Researcher: The target is a dienelactone hydrolase domain-containing protein from Pseudomonadota.

Target sequence: MVQRIMTCLAKVTKLAVAITLLSAAVTVQAGTAAGEIIPLYPKGVVAALGVPETRDVLRETGETMIFNVSDPTLELFRPEPARATGTAVIIAPGGGFVGLGYEAGGTAVARQLAQRGVTAIVLKYRTIRSPDDAMHMPEIHMKEMEVIMARAKSGLPEEVPVFAGEKHAVEDGARAMAIVRERAADWGIDLKRIGFLGFSSGAFLAADLAIGNRVSRPDFVGLIYGGLRTPVPADASPAFIAGAADDAFTPNDPVQLYTAWRKAGAPAELHMYERGGHGFDLKPKGTTSDHWFEAFLWWMQSRGLIATVKD

Starting minibinder: MARILDSEIDGNKVTLLAEDEDGRRYIVKVYFDYPSASSIFERFAAGFAFREVKDGKIKKANNIVDIEIERLE

Structure prediction before any mutation:
Amino acid sequence: MVQRIMTCLAKVTKLAVAITLLSAAVTVQAGTAAGEIIPLYPKGVVAALGVPETRDVLRETGETMIFNVSDPTLELFRPEPARATGTAVIIAPGGGFVGLGYEAGGTAVARQLAQRGVTAIVLKYRTIRSPDDAMHMPEIHMKEMEVIMARAKSGLPEEVPVFAGEKHAVEDGARAMAIVRERAADWGIDLKRIGFLGFSSGAFLAADLAIGNRVSRPDFVGLIYGGLRTPVPADASPAFIAGAADDAFTPNDPVQLYTAWRKAGAPAELHMYERGGHGFDLKPKGTTSDHWFEAFLWWMQSRGLIATVKD
Amino acid sequence: MARILDSEIDGNKVTLLAEDEDGRRYIVKVYFDYPSASSIFERFAAGFAFREVKDGKIKKANNIVDIEIERLE
């Protein structure tokens, strides 16, 4: 009788140790890359610019501009799992394909989208080489801006000419779409719900993808103070379009984009604010353009991309 | 031609320190038609507006209500 009791106790003790070891092994496997930075390309694939990437910070706003990007990346902003919608948005900052307003047209927007259950992904796309001075404005981009300013007054040419930096930025946007689609299961993303939101030059990029080849075409786009790109196919990405009538660079392009989308039979929504200039973001300007992001969220909600907001 | 050496944003105003091709320096104040010039794009718009004035182009952009130019020295 005693021998059988001691044998049972020894078996129970061995089982308890085995359970404890299994629990420890499971705990060790729990690792996530919250705030993960993902390179678009393997090292050595993208040609160097001959200068390092640089940052410049505006003293009054704390806004960061990034210049001389030759190693493009994605920065992942995950929603809380309980709030996750399966919707993703890749965000392309503005800055003329010369610099990137990475916080204002990137990470600040990404944090707000993540709070709404969206997987937000900031694209640091390639830019052209810029000089080391206060404006960081290469001569080729000065000439591009002269054309844009003259066009804003004359209405010609019908499209802003393709920027020197636009081709590489579009390649990076296409690569970003491919990576997010490849990683969708790991990131909890629905393959039918991958959008692309662009500001200024990032909106030109987003428009190029929206009308471009189907492999890289986003499921929806936001085009914020962007410019006309054509031809628009009938299956172009559904578009949310916003701009301001007092925009010094592309004052008419939001209306032209909407008209081209609707003529092709593609879905579009237009918000044309009376004031706000070029470059309204999440910081208030004291204009009705301060509500553009709320309008974008309502549009996303109307398309079933995010949950209904409750008080 | 003209270079923008520095800029500052305060309310609806962008202030530039600019230098022309002869090395003359200017304080340029550009006033926007809305309460807050809160972005980098107002800095760029102000720089282009100053260059247009220096090139003898008098017309202002749609969102600019005034430009003040003071030559230093």

Modeller: Every structure and binding outcome here is computed, so each is a plausible estimate rather than a measurement.

Researcher: True or false: the binder mutation R51K leaves binding about where it starts.

Modeller: True, as predicted. Either side chain at this helix position rests against target M142, suggesting that both long stems serve. The starting design stays.

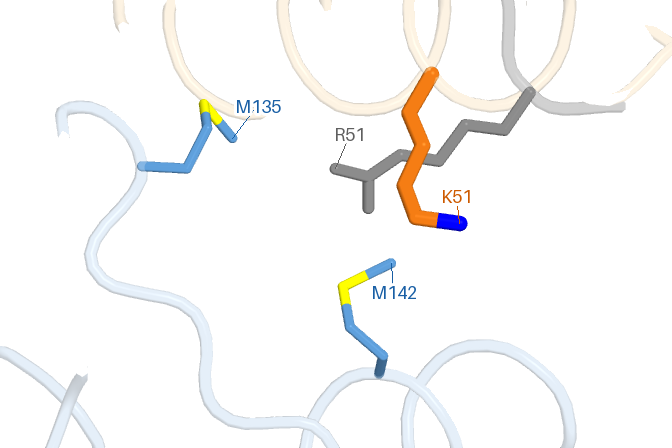
R51K, with the old side chain gray, the new one orange, and target M135 and M142 blue. Here and below, any dashes link polar atoms that lie close in one sampled model; the discussion ignores those that don't recur across predictions.

Researcher: Would S38N bind better or worse than the starting design?

Modeller: Better, by prediction, so it is carried forward. This loop residue keeps its contacts with target K283 and adds hydrogen bonds to K285 and the P284 backbone. The longer amide probably reaches partners that serine cannot.

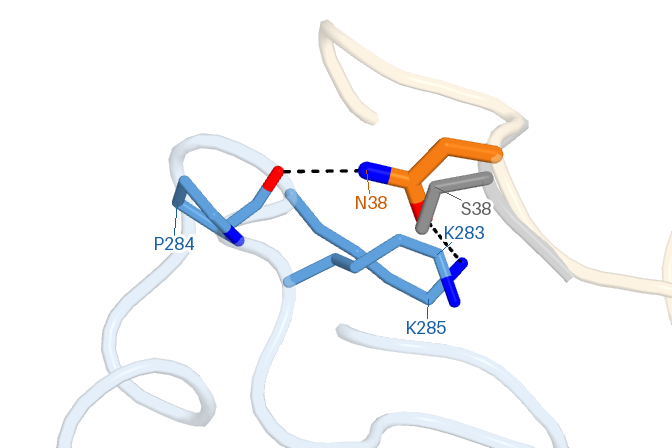
S38N beside target K283, P284 and K285.

Researcher: Should I worry that E8L/Y34R might wreck binding?

Modeller: Yes, predicted binding is far worse, and both are dropped. Binder E8, on the first strand, only grazes target E60, while loop residue Y34 lies against target G276, G277, K285 and T287. Losing that ring may be costly, but the variant has no reliable placement, and neither mutation is isolated.

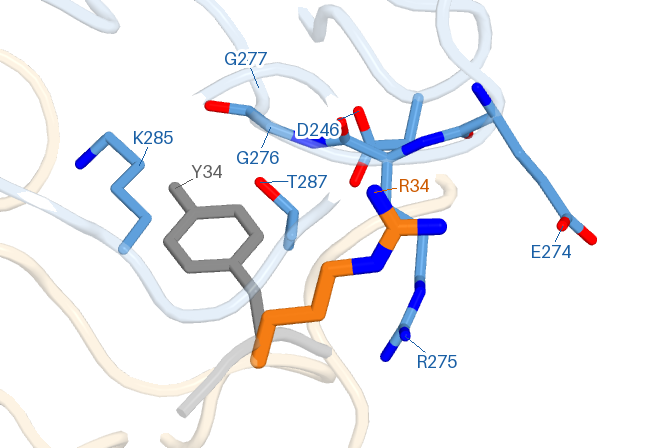
Y34R overlaid on the earlier pose, with target G276, G277, K285 and T287.

Researcher: Summarise what I40F does to binding.

Modeller: It enhances predicted binding and is kept. Isoleucine at this helix position touches target L58, E63 and M65, whereas phenylalanine contacts only M65, so local contacts don't explain the gain. New ones elsewhere may contribute: binder I9, R43 and F48 meet target L58, D56 and M149, respectively.

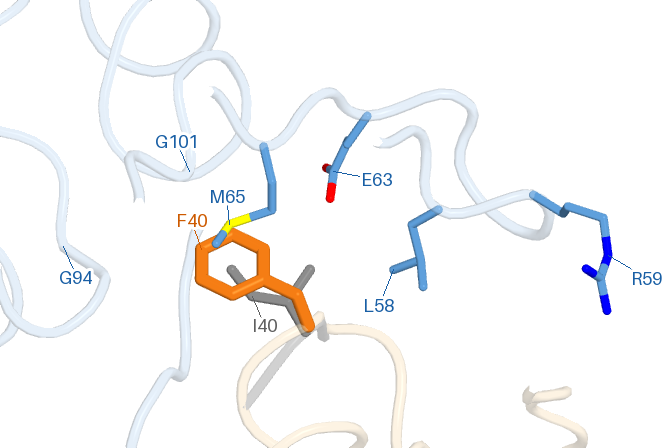
I40F near target L58, E63 and M65.

Researcher: D33S/F48W and the best design so far bind about equally. True or false?

Modeller: False; the variant is predicted to bind better, and both mutations stay. In the loop, serine removes a negative charge near target D246 and makes a backbone hydrogen bond to R275. On the helix, tryptophan meets the same target residues as phenylalanine: M142, M145, E146 and M149. Either mutation could be responsible.

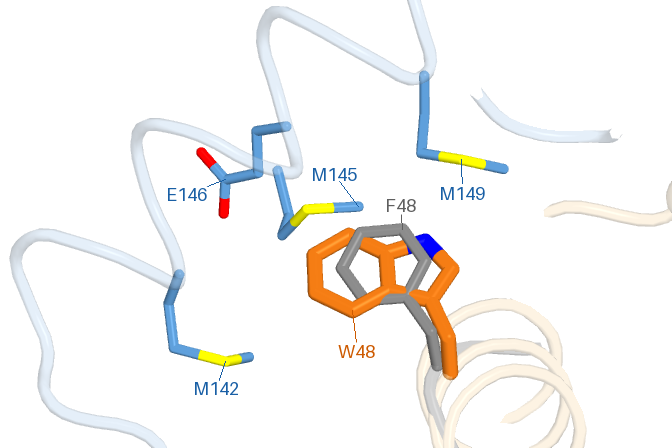
F48W among target M142, M145, E146 and M149.

Researcher: Would reverting just one, with W48F, be better or worse?

Modeller: Worse, the prediction says, so W48 stays. Phenylalanine keeps the target methionines but loses E146, while binder S33 gains a hydrogen bond to target D246. This isolates a benefit of tryptophan, whose larger ring probably covers the methionine-rich patch more fully.

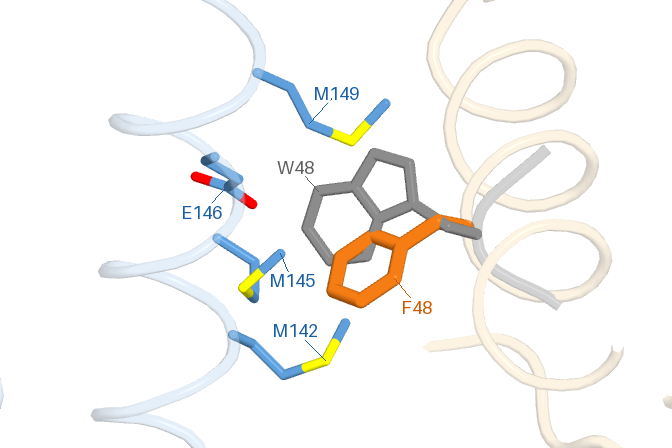
W48F among target M142, M145, E146 and M149.

Researcher: Is M1G/L5F/Y34Q/F40L cause for concern?

Modeller: Yes, modelled binding falls sharply, and the design is set aside. Binder M1 has no stable contact, and strand residue L5 only brushes target A134. Binder Y34 lies on the target's loop around G276, and F40 now spans target D56 to L58 and E63 to M65. Losing these rings is a plausible cause, though no dependable pose emerges and the mutations can't be separated.

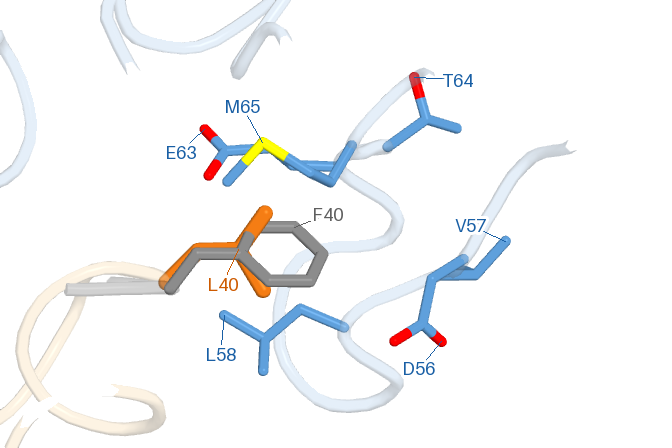
F40L overlaid on the earlier pose, with target D56 to L58 and E63 to M65.

Researcher: What is the consequence of P35E?

Modeller: Reduced predicted binding, so proline stays. Both loop residues touch target G286, and glutamate even adds a backbone hydrogen bond with K285. The contacts don't explain the loss; perhaps proline's rigidity helps shape the loop.

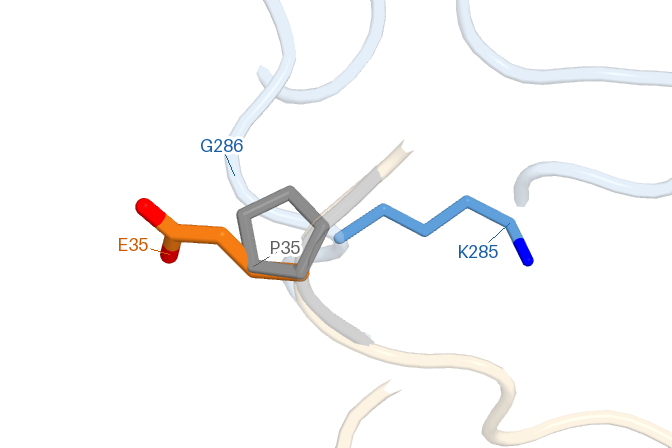
P35E beside target K285 and G286.

Researcher: True or false: E8K binds about as well as the best design so far.

Modeller: True, by prediction, and E8 remains. Both side chains only skim target R59 and E60, which may be why reversing the charge matters little.

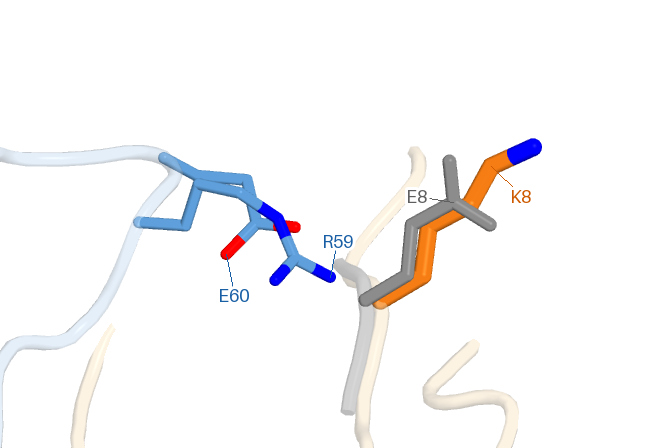
E8K near target R59 and E60.

Researcher: Would D6I/P35E/N38D/R51L bind better or worse?

Modeller: Far worse in the prediction, with no convincing pose, so none is kept. D6I removes the first strand's salt bridge to target R59. N38D replaces the amide that bonds to target P284's backbone with a group unable to donate that bond. R51L alters a contact with target M142, and P35E is already unfavourable alone. Their shares of the loss are unknown.

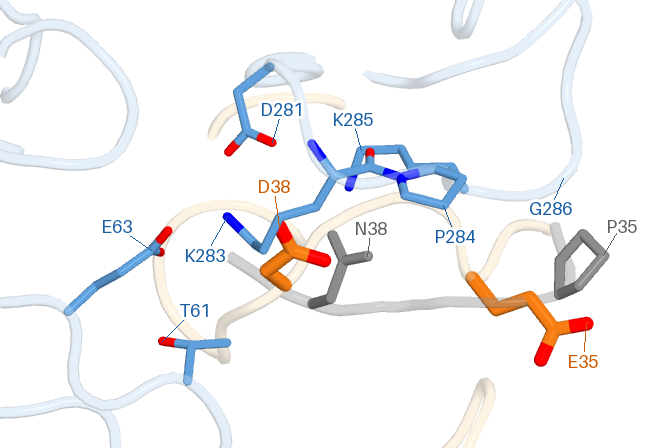
N38D and P35E overlaid on the earlier pose, with target K283 to G286.

Researcher: I'm worried F41H might spoil binding. Should I be?

Modeller: Yes, binding is predicted to worsen greatly, so F41 stays. This helix residue nestles against target G94, G95, S200, H278 and G279, whereas the histidine variant cannot be placed reliably. The site probably wants a larger, less polar ring than histidine's.

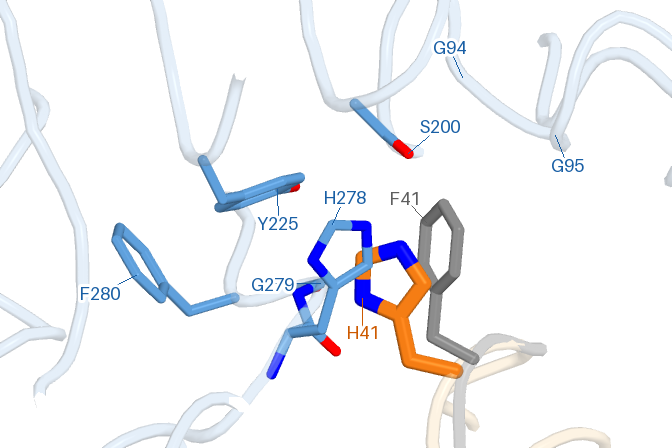
F41H overlaid on the earlier pose, with target G94, G95, S200, H278 and G279.

Researcher: Sum up the effect of F40D.

Modeller: Greatly reduced predicted binding, with no trustworthy pose, so F40 stays. A ring lying against target L58 and M65 becomes a short acid near target D56 and E63. Lost hydrophobic contact and charge repulsion are both likely.

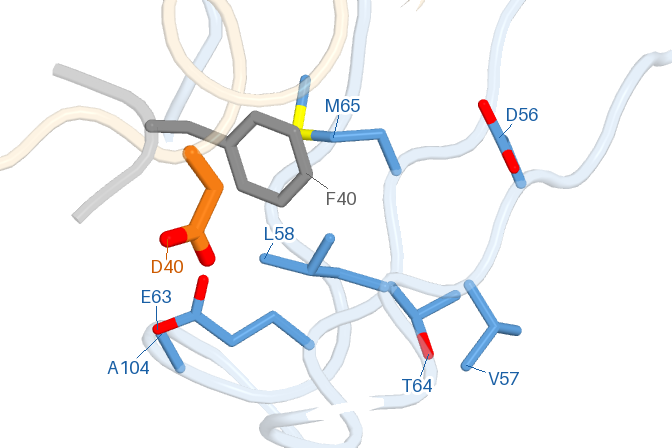
F40D near target D56, L58, E63 and M65.

Researcher: P35Y/R43M matches the best design so far. True or false?

Modeller: False; it is expected to bind far worse and is dropped. Tyrosine trades proline's contact with target G286 for a backbone hydrogen bond with K285. On the helix, methionine gives up arginine's salt bridge to target D56 and contact with L58, touching E60 and M135 instead. Binder I9 and S33 also lose contacts. Either mutation could drive the decline.

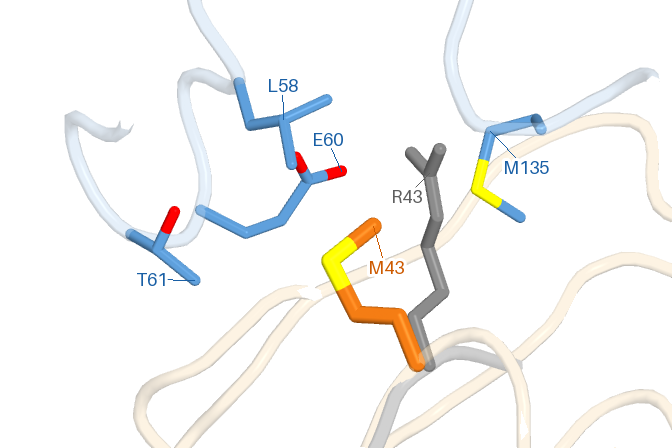
R43M with the old binder overlaid on the new pose, near target L58, E60 and M135.

Researcher: Would S33D/S36N/A45V/K59R bind better or worse?

Modeller: Better, as modelled, making it the best design so far. Loop residue N36 keeps serine's contacts with target K285 and adds a hydrogen bond to P284's backbone. On the helix, V45 sits against target F249, which alanine hardly reached. Binder R59 just brushes target E146, where lysine had no lasting contact, and binder K57 and K60 gain bonds to target E146 and K153, respectively. Binder D33 touches target R275 and D246, despite the latter's like charge. No single mutation can be credited.

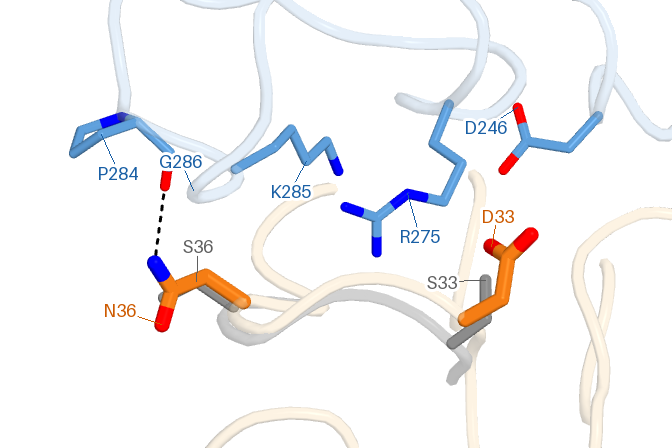
S36N and S33D with target D246, R275, P284 and K285.

Researcher: Should N36R/N38S/F40D/F41M worry me?

Modeller: Yes, computed binding is far worse, with no credible pose, and the design is discarded. It removes the loop amides that bond to target P284, the ring against target L58 and M65, and the ring against target S200, F249 and H278. F40D is very damaging alone and might be enough.

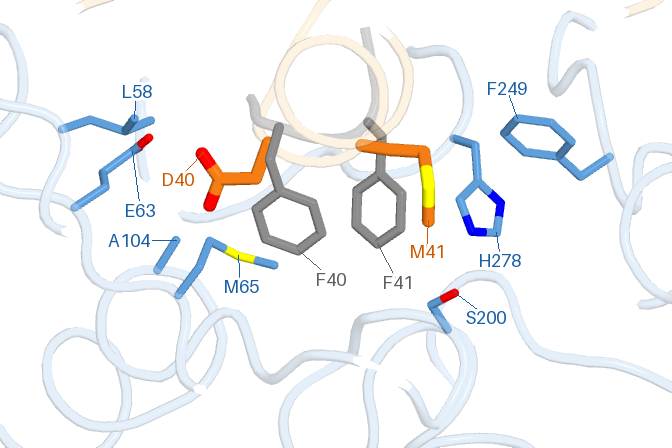
F40D and F41M with target L58, E63, M65, S200, F249 and H278.

Researcher: Which design is best overall?

Modeller: The one carrying S36N/S38N/I40F/A45V/F48W/K59R. It is predicted to bind far better than the start, with a confidently modelled interface.

Final sequence: MARILDSEIDGNKVTLLAEDEDGRRYIVKVYFDYPNANSFFERFVAGWAFREVKDGKIRKANNIVDIEIERLE

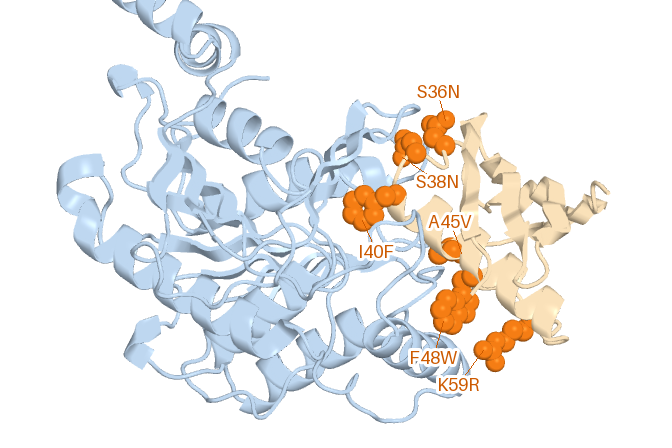
The final complex, with the target pale blue, the binder pale orange, and side chains that differ from the start as orange spheres.

Researcher: What does this target want from a binder?

Modeller: The predictions favour a helix bearing large aromatic side chains: F40 against target L58 and M65, F41 beside target S200 and H278, and W48 on the target's methionine-rich helix. In the preceding binder loop, they favour proline at 35 and an amide at 38 that hydrogen-bonds to target P284 and K285.

Binder Y34, N36, V45, R43 and the D6 salt bridge also look worth keeping, though their support comes only from combined mutations. Lysine is tolerated at 8 and 51. The predictions argue against an acid at 40, histidine at 41, glutamate at 35 and a smaller ring at 48.